A nanobody on the helical face of a RelE/ParE family toxin

The nanobody covered a largely helical surface of its target, a bacterial RelE/ParE family toxin from a type II toxin-antitoxin system. Two helical stretches presented nonpolar side chains among acidic ones, and a strand added a tryptophan. All structures and effects on binding described here were computational predictions, not measurements.

Target sequence: MKIVWTQLALADLDAAYNYIAASNPNAAIDIIDHIEKALDQLIKYPEIGQFCRFPGTRELIITRTPFIIPYRVQADQIEILAIIHGARRWSDKL

Starting nanobody: QVQLQESGGGLVQAGGSLRLSCAASGTSLILSILGWYRQAPGKEREFVATIMFSGGTNYADSVKGRFTISRDNAKNTVYLQMNSLKPEDTAVYYCAVDRSRYGDYDYWGQGTQVTVSS

Predicted starting complex, target first:
């Protein structure tokens, strides 16, 4: 089982990293580390994420970060579709 | 163990071009910020270029418009295309991988010599 990144998800990673690193470079690197560890778990347990709105698509909450990763499990690969800042969306509703 | 190997250096006349490659083993580069640095004899190592996860780039002013950094994640390789070379570009060129929690590059290659004759 291998991880495959869409170009959109890589661009989301750029944006997330740059936004945090502008004021806290160490926190930006910590985010990358947390994402990498979460993907290691995803390789072991591809169905650990919750189903989302679209069939065949799941979401992984990245612990200790505000980020959510939509992904899709295919035959022998896990496709990373995006990186979404979940707290921004939730703070709009509070 | 992560290893980085630069290649493509050599002797070139001013105005010429070279393409440097840096291949990684022991890790995937896809979650890394990648860079090229250079060091001329008797000088401090200086920044040349970086490339982000999706391909966003940044360049030192001295090379902007002449050098292009690119990455090929499938080949686990980063490149530096160097055009319109000048004698002041003569240096050992190093590729670097940023996976440090503190903004320092964690892994450096052995370097490849670029010599630009006038």
């Amino acid at each position: 089982m291998k991880i495959v990144w869409t170009q959109l998800a890589l661009a989301d990673l750029d944006a997330a990293y740059n936004y945090i690193a502008a004021s806290n470079p160490n926190a930006a690197i910590d985010i990358i580390d947390h994402i990498e560890k979460a993907l290691d778990q995803l390789i072991k347990y591809p169905e650990i994420g919750q189903f989302c709105r679209f069939p065949g698509t799941r979401e992984l909450i990245i612990t200790r970060t505000p980020f959510i990763i939509p992904y899709r499990v295919q035959a022998d690969q896990i496709e990373i579709l995006a990186i979404i800042h979940g707290a921004r969306r939730w703070s709009d509703k509070l | 163990q992560v290893q980085l190997q630069e290649s493509g250096g050599g002797l070139v006349q001013a105005g010429g071009s070279l393409r440097l490659s840096c291949a990684a083993s022991g890790t995937s580069l896809i979650l890394s910020i990648l860079g090229w640095y250079r060091q001329a004899p008797g000088k401090e190592r200086e920044f040349v270029a970086t490339i982000m996860f999706s391909g966003g780039t940044n360049y030192a002013d001295s090379v902007k418009g002449r050098f292009t950094i690119s990455r090929d994640n499938a080949k686990n390789t980063v490149y530096l295309q160097m055009n319109s070379l000048k004698p002041e570009d003569t240096a050992v060129y190093y590729c670097a991988v940023d996976r440090s929690r503190y903004g320092d590059y964690d892994y450096w290659g052995q370097g490849t010599q670029v010599t630009v004759s006038s």

Numbering runs sequentially along each chain and follows no antibody scheme. In the binder's CDR1 loop, I30 and L31 rested on target W5. In CDR2, F53 lay among target L13, D14, Y17 and I32, while S54 hydrogen-bonded to target Q7 and D14. In CDR3, R99 formed a salt bridge with target E36, and R101 with target D30 and D33. Each design mutated the best binder so far, called the working design, which was at first the starting nanobody.

Design 1. F53P+S54A amounted to a large predicted setback. No reliable placement on the target emerged. Proline removed both an aromatic ring and a backbone NH, and alanine lacked the hydroxyl that had bonded to target D14, so either mutation could have been responsible.

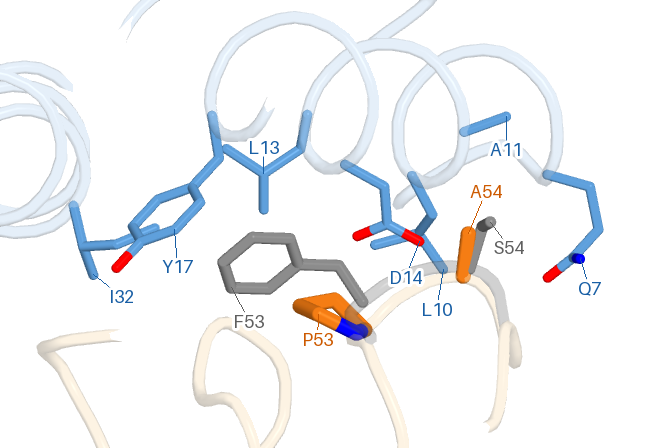
F53P+S54A near target Q7, D14 and Y17, with old side chains in gray, new ones in orange and target residues in blue. These views use one predicted model apiece and draw its polar contacts as dashes; the discussion ignores those that don't recur across predictions.

Design 2. The computed effect of F53M on binding, judged against the working design, was a large reduction. The binder's position became uncertain. Methionine is nonpolar but flexible, and probably could not replace a flat ring against target L13, Y17 and I32.

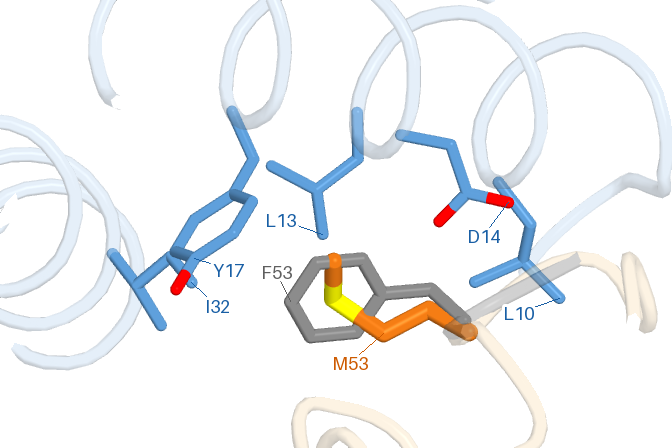
F53M among target L13, D14, Y17 and I32.

Design 3. When F53W+R101W was modeled, it appeared to impair binding severely. There was no dependable complex to inspect. Tryptophan may have been too large for the F53 site, and at 101 it removed the charge that had paired with target D30 and D33. The two effects could not be separated.

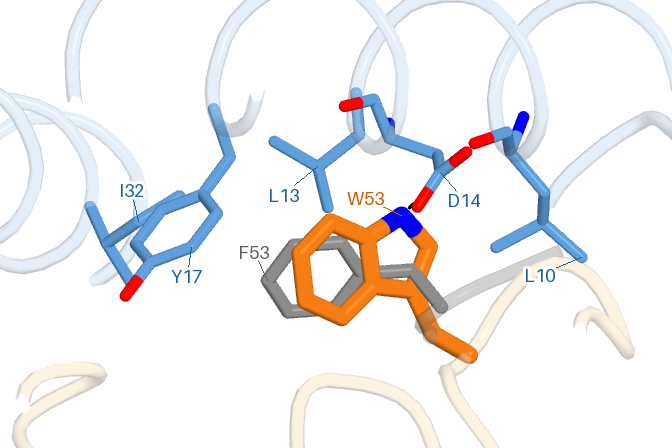
F53W with target L13, D14, Y17 and I32.

Design 4. G56S left the binder's predicted hold on the target tighter. Serine, like the glycine before it, only grazed target D14. Elsewhere, binder I30 lost contact with target L10, binder M52 with target Y17, and binder R101 its salt bridge to target D33. These contacts did not explain the gain. G56S entered the working design.

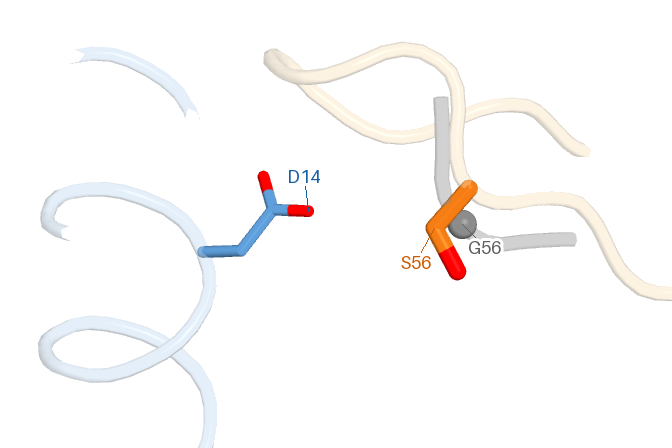
G56S beside target D14.

Design 5. The takeaway for D98E+S100R was that predicted binding improved. Binder D98 had made no consistent contact, whereas E98 hydrogen-bonded to target Y17. Binder S100 had only brushed target I29, whereas R100 lay against it and hydrogen-bonded to target N26. Longer side chains plausibly supplied the reach, though neither mutation was tried alone. Both were carried forward with G56S.

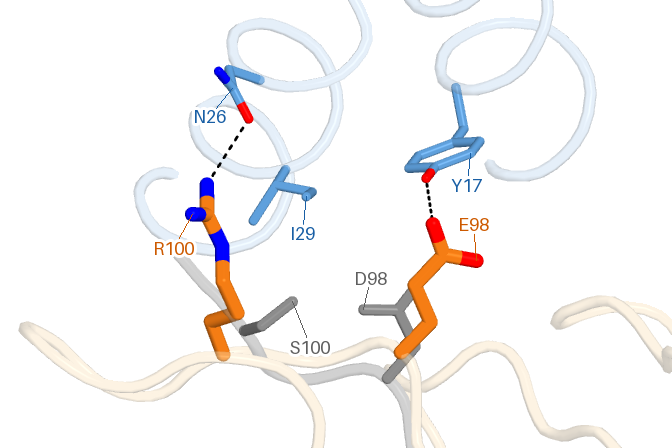
D98E+S100R with target Y17, N26 and I29.

Design 6. In sum, F53M+S54D was a major computed setback. The binder could not be placed with confidence. F53M had already been damaging alone, so the share due to aspartate was unknown, although its negative charge would be expected to repel target D14.

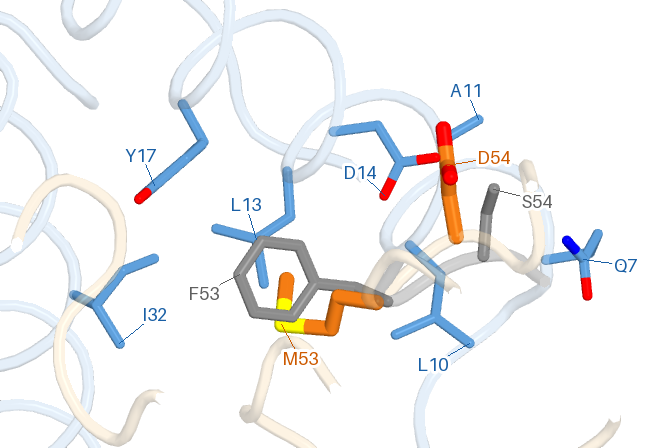
F53M+S54D laid onto the earlier design's pose, near target Q7, D14 and Y17.

Design 7. Relative to the working design, the effect of L31Y+R99P was a reduction in predicted binding. Y31 kept leucine's contacts with target W5 and E36 and added target L39. P99 touched target Y17 and I29 but gave up arginine's salt bridges to target D33 and E36, and binder R100 lost its contact with target I29. The added nonpolar contacts apparently did not repay the cost of a bulkier side chain, a lost charge, or both.

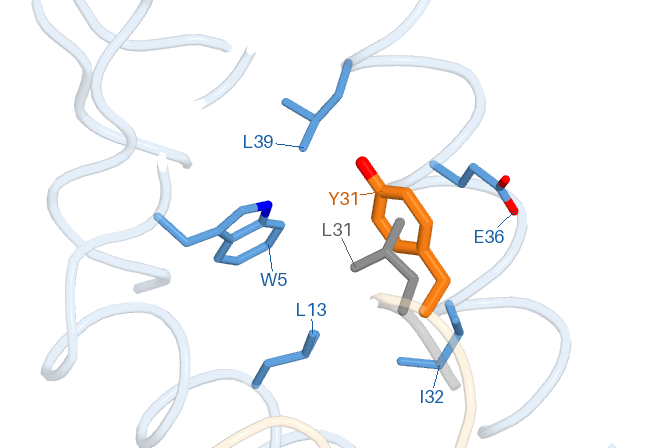
L31Y with target W5, E36 and L39.

Design 8. As modeled, S56N appeared to leave binding about the same. Asparagine formed a hydrogen bond to target D14, which serine had scarcely reached. Such a bond may yield little when both partners must give up water to make it. The working design kept S56.

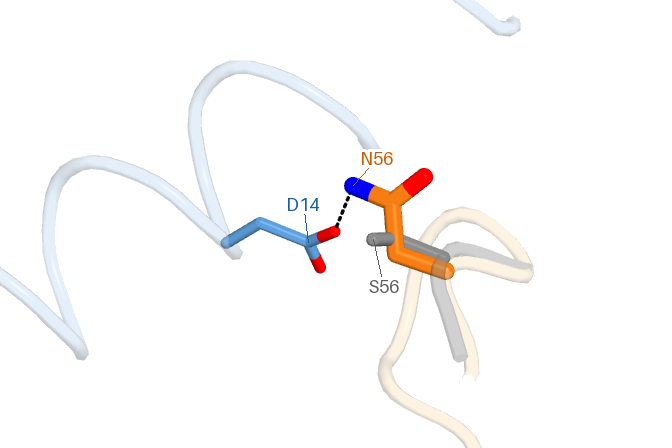
S56N beside target D14.

Design 9. S54T left the computed hold on the target far looser. No trustworthy arrangement was found. Serine had sat against target L10 and A11 while its backbone bonded to target Q7 and D14. Threonine retains the hydroxyl, which suggested that its extra methyl group did not fit this close approach.

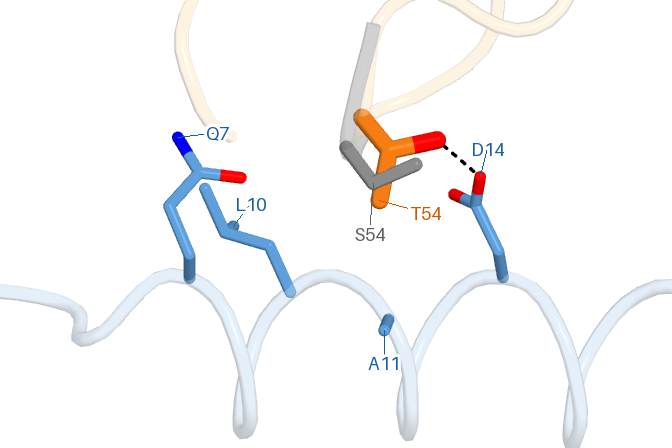
S54T with target Q7, L10, A11 and D14.

Design 10. The finding for F53V was that predicted binding deteriorated sharply. The complex was again poorly defined. Short, branched valine probably could not span the surface that phenylalanine had covered between target L13, Y17 and I32.

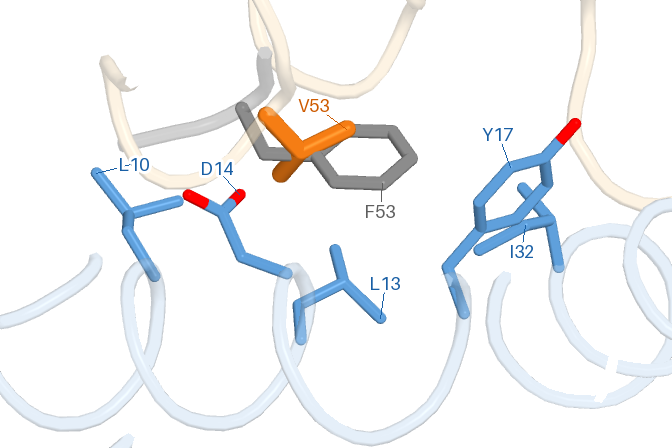
F53V superposed on the earlier design's pose, with target L13, Y17 and I32.

Design 11. L31F came out as a predicted setback. Phenylalanine preserved the contacts with target W5 and E36 and also reached target I32 and L39, so the contacts alone did not explain the loss. Together with design 7, the result suggested that an aromatic ring fitted here less comfortably than leucine, despite touching more of the target.

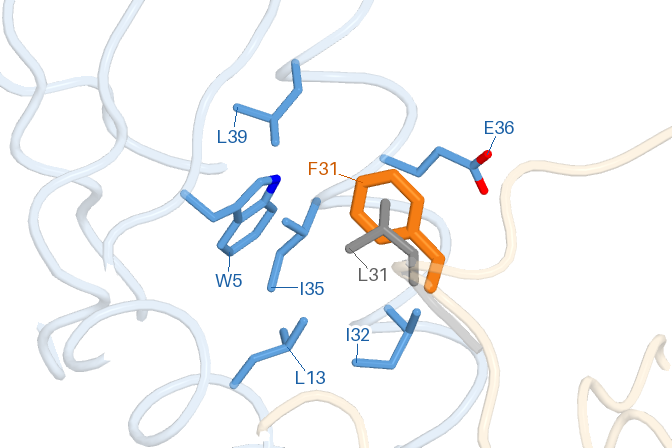
L31F among target W5, I32, E36 and L39.

Design 12. The modeled effect of I30T+S56Y was weaker binding than in the working design. Binder T30 still rested on target W5, and binder Y56 remained at the fringe of target D14. Threonine offers a tryptophan less nonpolar surface than isoleucine does, but the unchanged contacts singled out neither mutation.

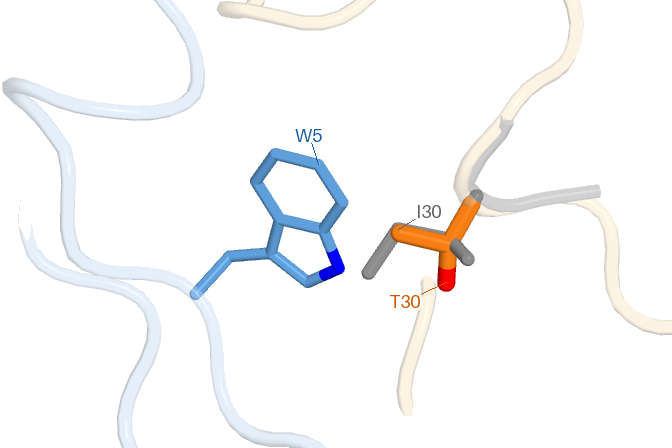
I30T beside target W5.

Design 13. In the model, I33Q+E98M appeared to impair binding. Both binder positions had engaged target Y17. Q33 replaced nonpolar contact with a hydrogen bond, while M98 lost glutamate's hydrogen bond and found no lasting partner. The tyrosine seemed better served by the earlier arrangement, though either mutation could have caused the decline.

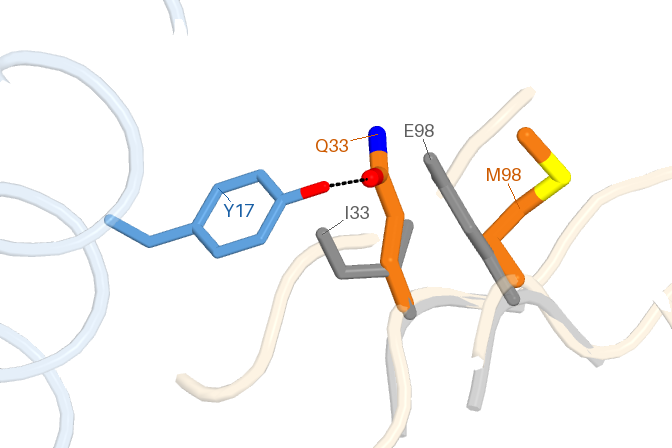
I33Q+E98M with target Y17.

Design 14. F53K+R99S left the binder's expected grip much looser. No convincing placement remained. Lysine brought a charge to the largely nonpolar site of F53, and serine could not reproduce the salt bridges to target D33 and E36. Both mutations may have contributed.

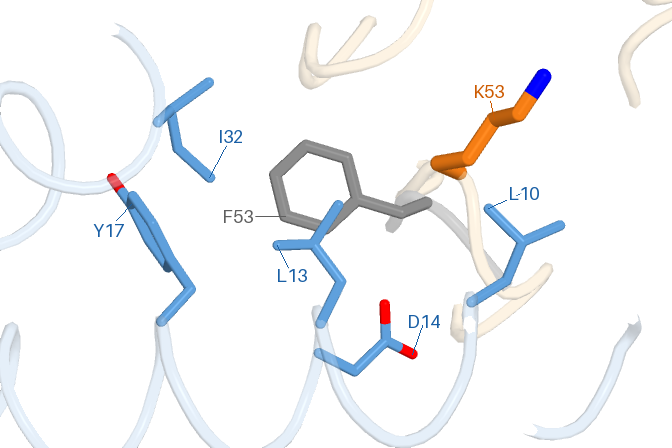
F53K overlaid on the earlier design's pose, with target L13, D14, Y17 and I32.

Design 15. The upshot of R99Y was that computed binding deteriorated. Tyrosine settled against target I29 in place of arginine's salt bridges to target D33 and E36. As a single mutation, it gave the clearest indication that this acidic patch preferred a positive partner.

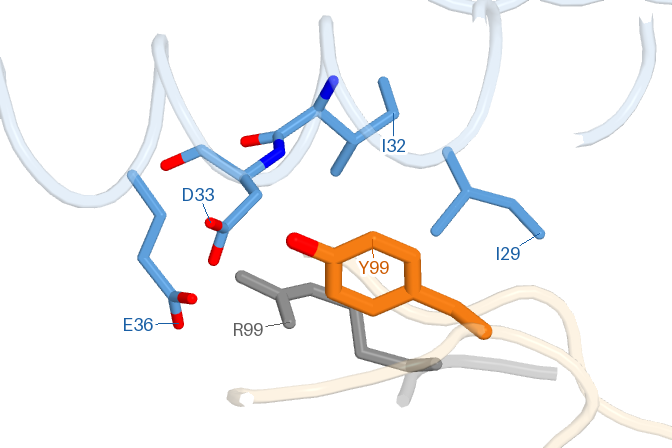
R99Y with target I29, D33 and E36.

Design 16. S54G amounted to a predicted improvement. Glycine gave up serine's side-chain bond to target D14 and its contacts with target L10 and A11, but kept the backbone bonds to target Q7 and D14. Binder G55 gained a backbone bond to target D14, and binder M52 gained contact with target Y17 and N18, although binder R100 no longer lay against target I29. Removing the side chain probably let the loop settle more favorably on the helix, consistent with the opposite result for threonine. S54G was kept.

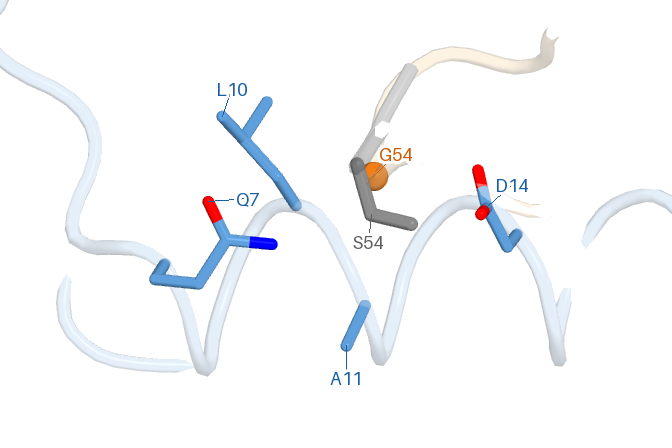
S54G with target Q7, L10, A11 and D14.

The best design overall was design 16, carrying S54G+G56S+D98E+S100R. It was predicted to bind far better than the starting nanobody, and its interface was modeled with confidence.

Final sequence: QVQLQESGGGLVQAGGSLRLSCAASGTSLILSILGWYRQAPGKEREFVATIMFGGSTNYADSVKGRFTISRDNAKNTVYLQMNSLKPEDTAVYYCAVERRRYGDYDYWGQGTQVTVSS

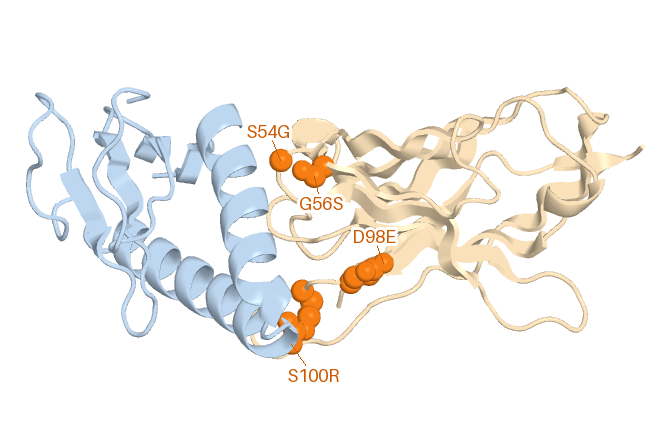
The whole final complex, with the target in pale blue, the binder in pale orange and side chains that differ from the start as orange spheres.

The predictions favored, above all, a CDR2 loop fitted closely around target D14. Binder position 53 called for phenylalanine, as every design that replaced it fared far worse. Position 54 did best with glycine, accepted serine and rejected threonine. In the final model, the backbone of binder residues 53 to 56 and the S56 side chain all bonded to target D14. Asparagine had served about as well as serine at 56 in an earlier design.

Around that core, the predictions favored aliphatic binder residues, with I30 and L31 on target W5 and I33 on target Y17, although only position 31 was tested alone. They also favored arginine at binder position 99, facing target E36. Binder E98 and R100 helped as a pair, but their contacts were not evident in the final model. The changes to avoid were replacing F53, adding bulk at 54, placing an aromatic ring at 31 and removing the positive charge at 99.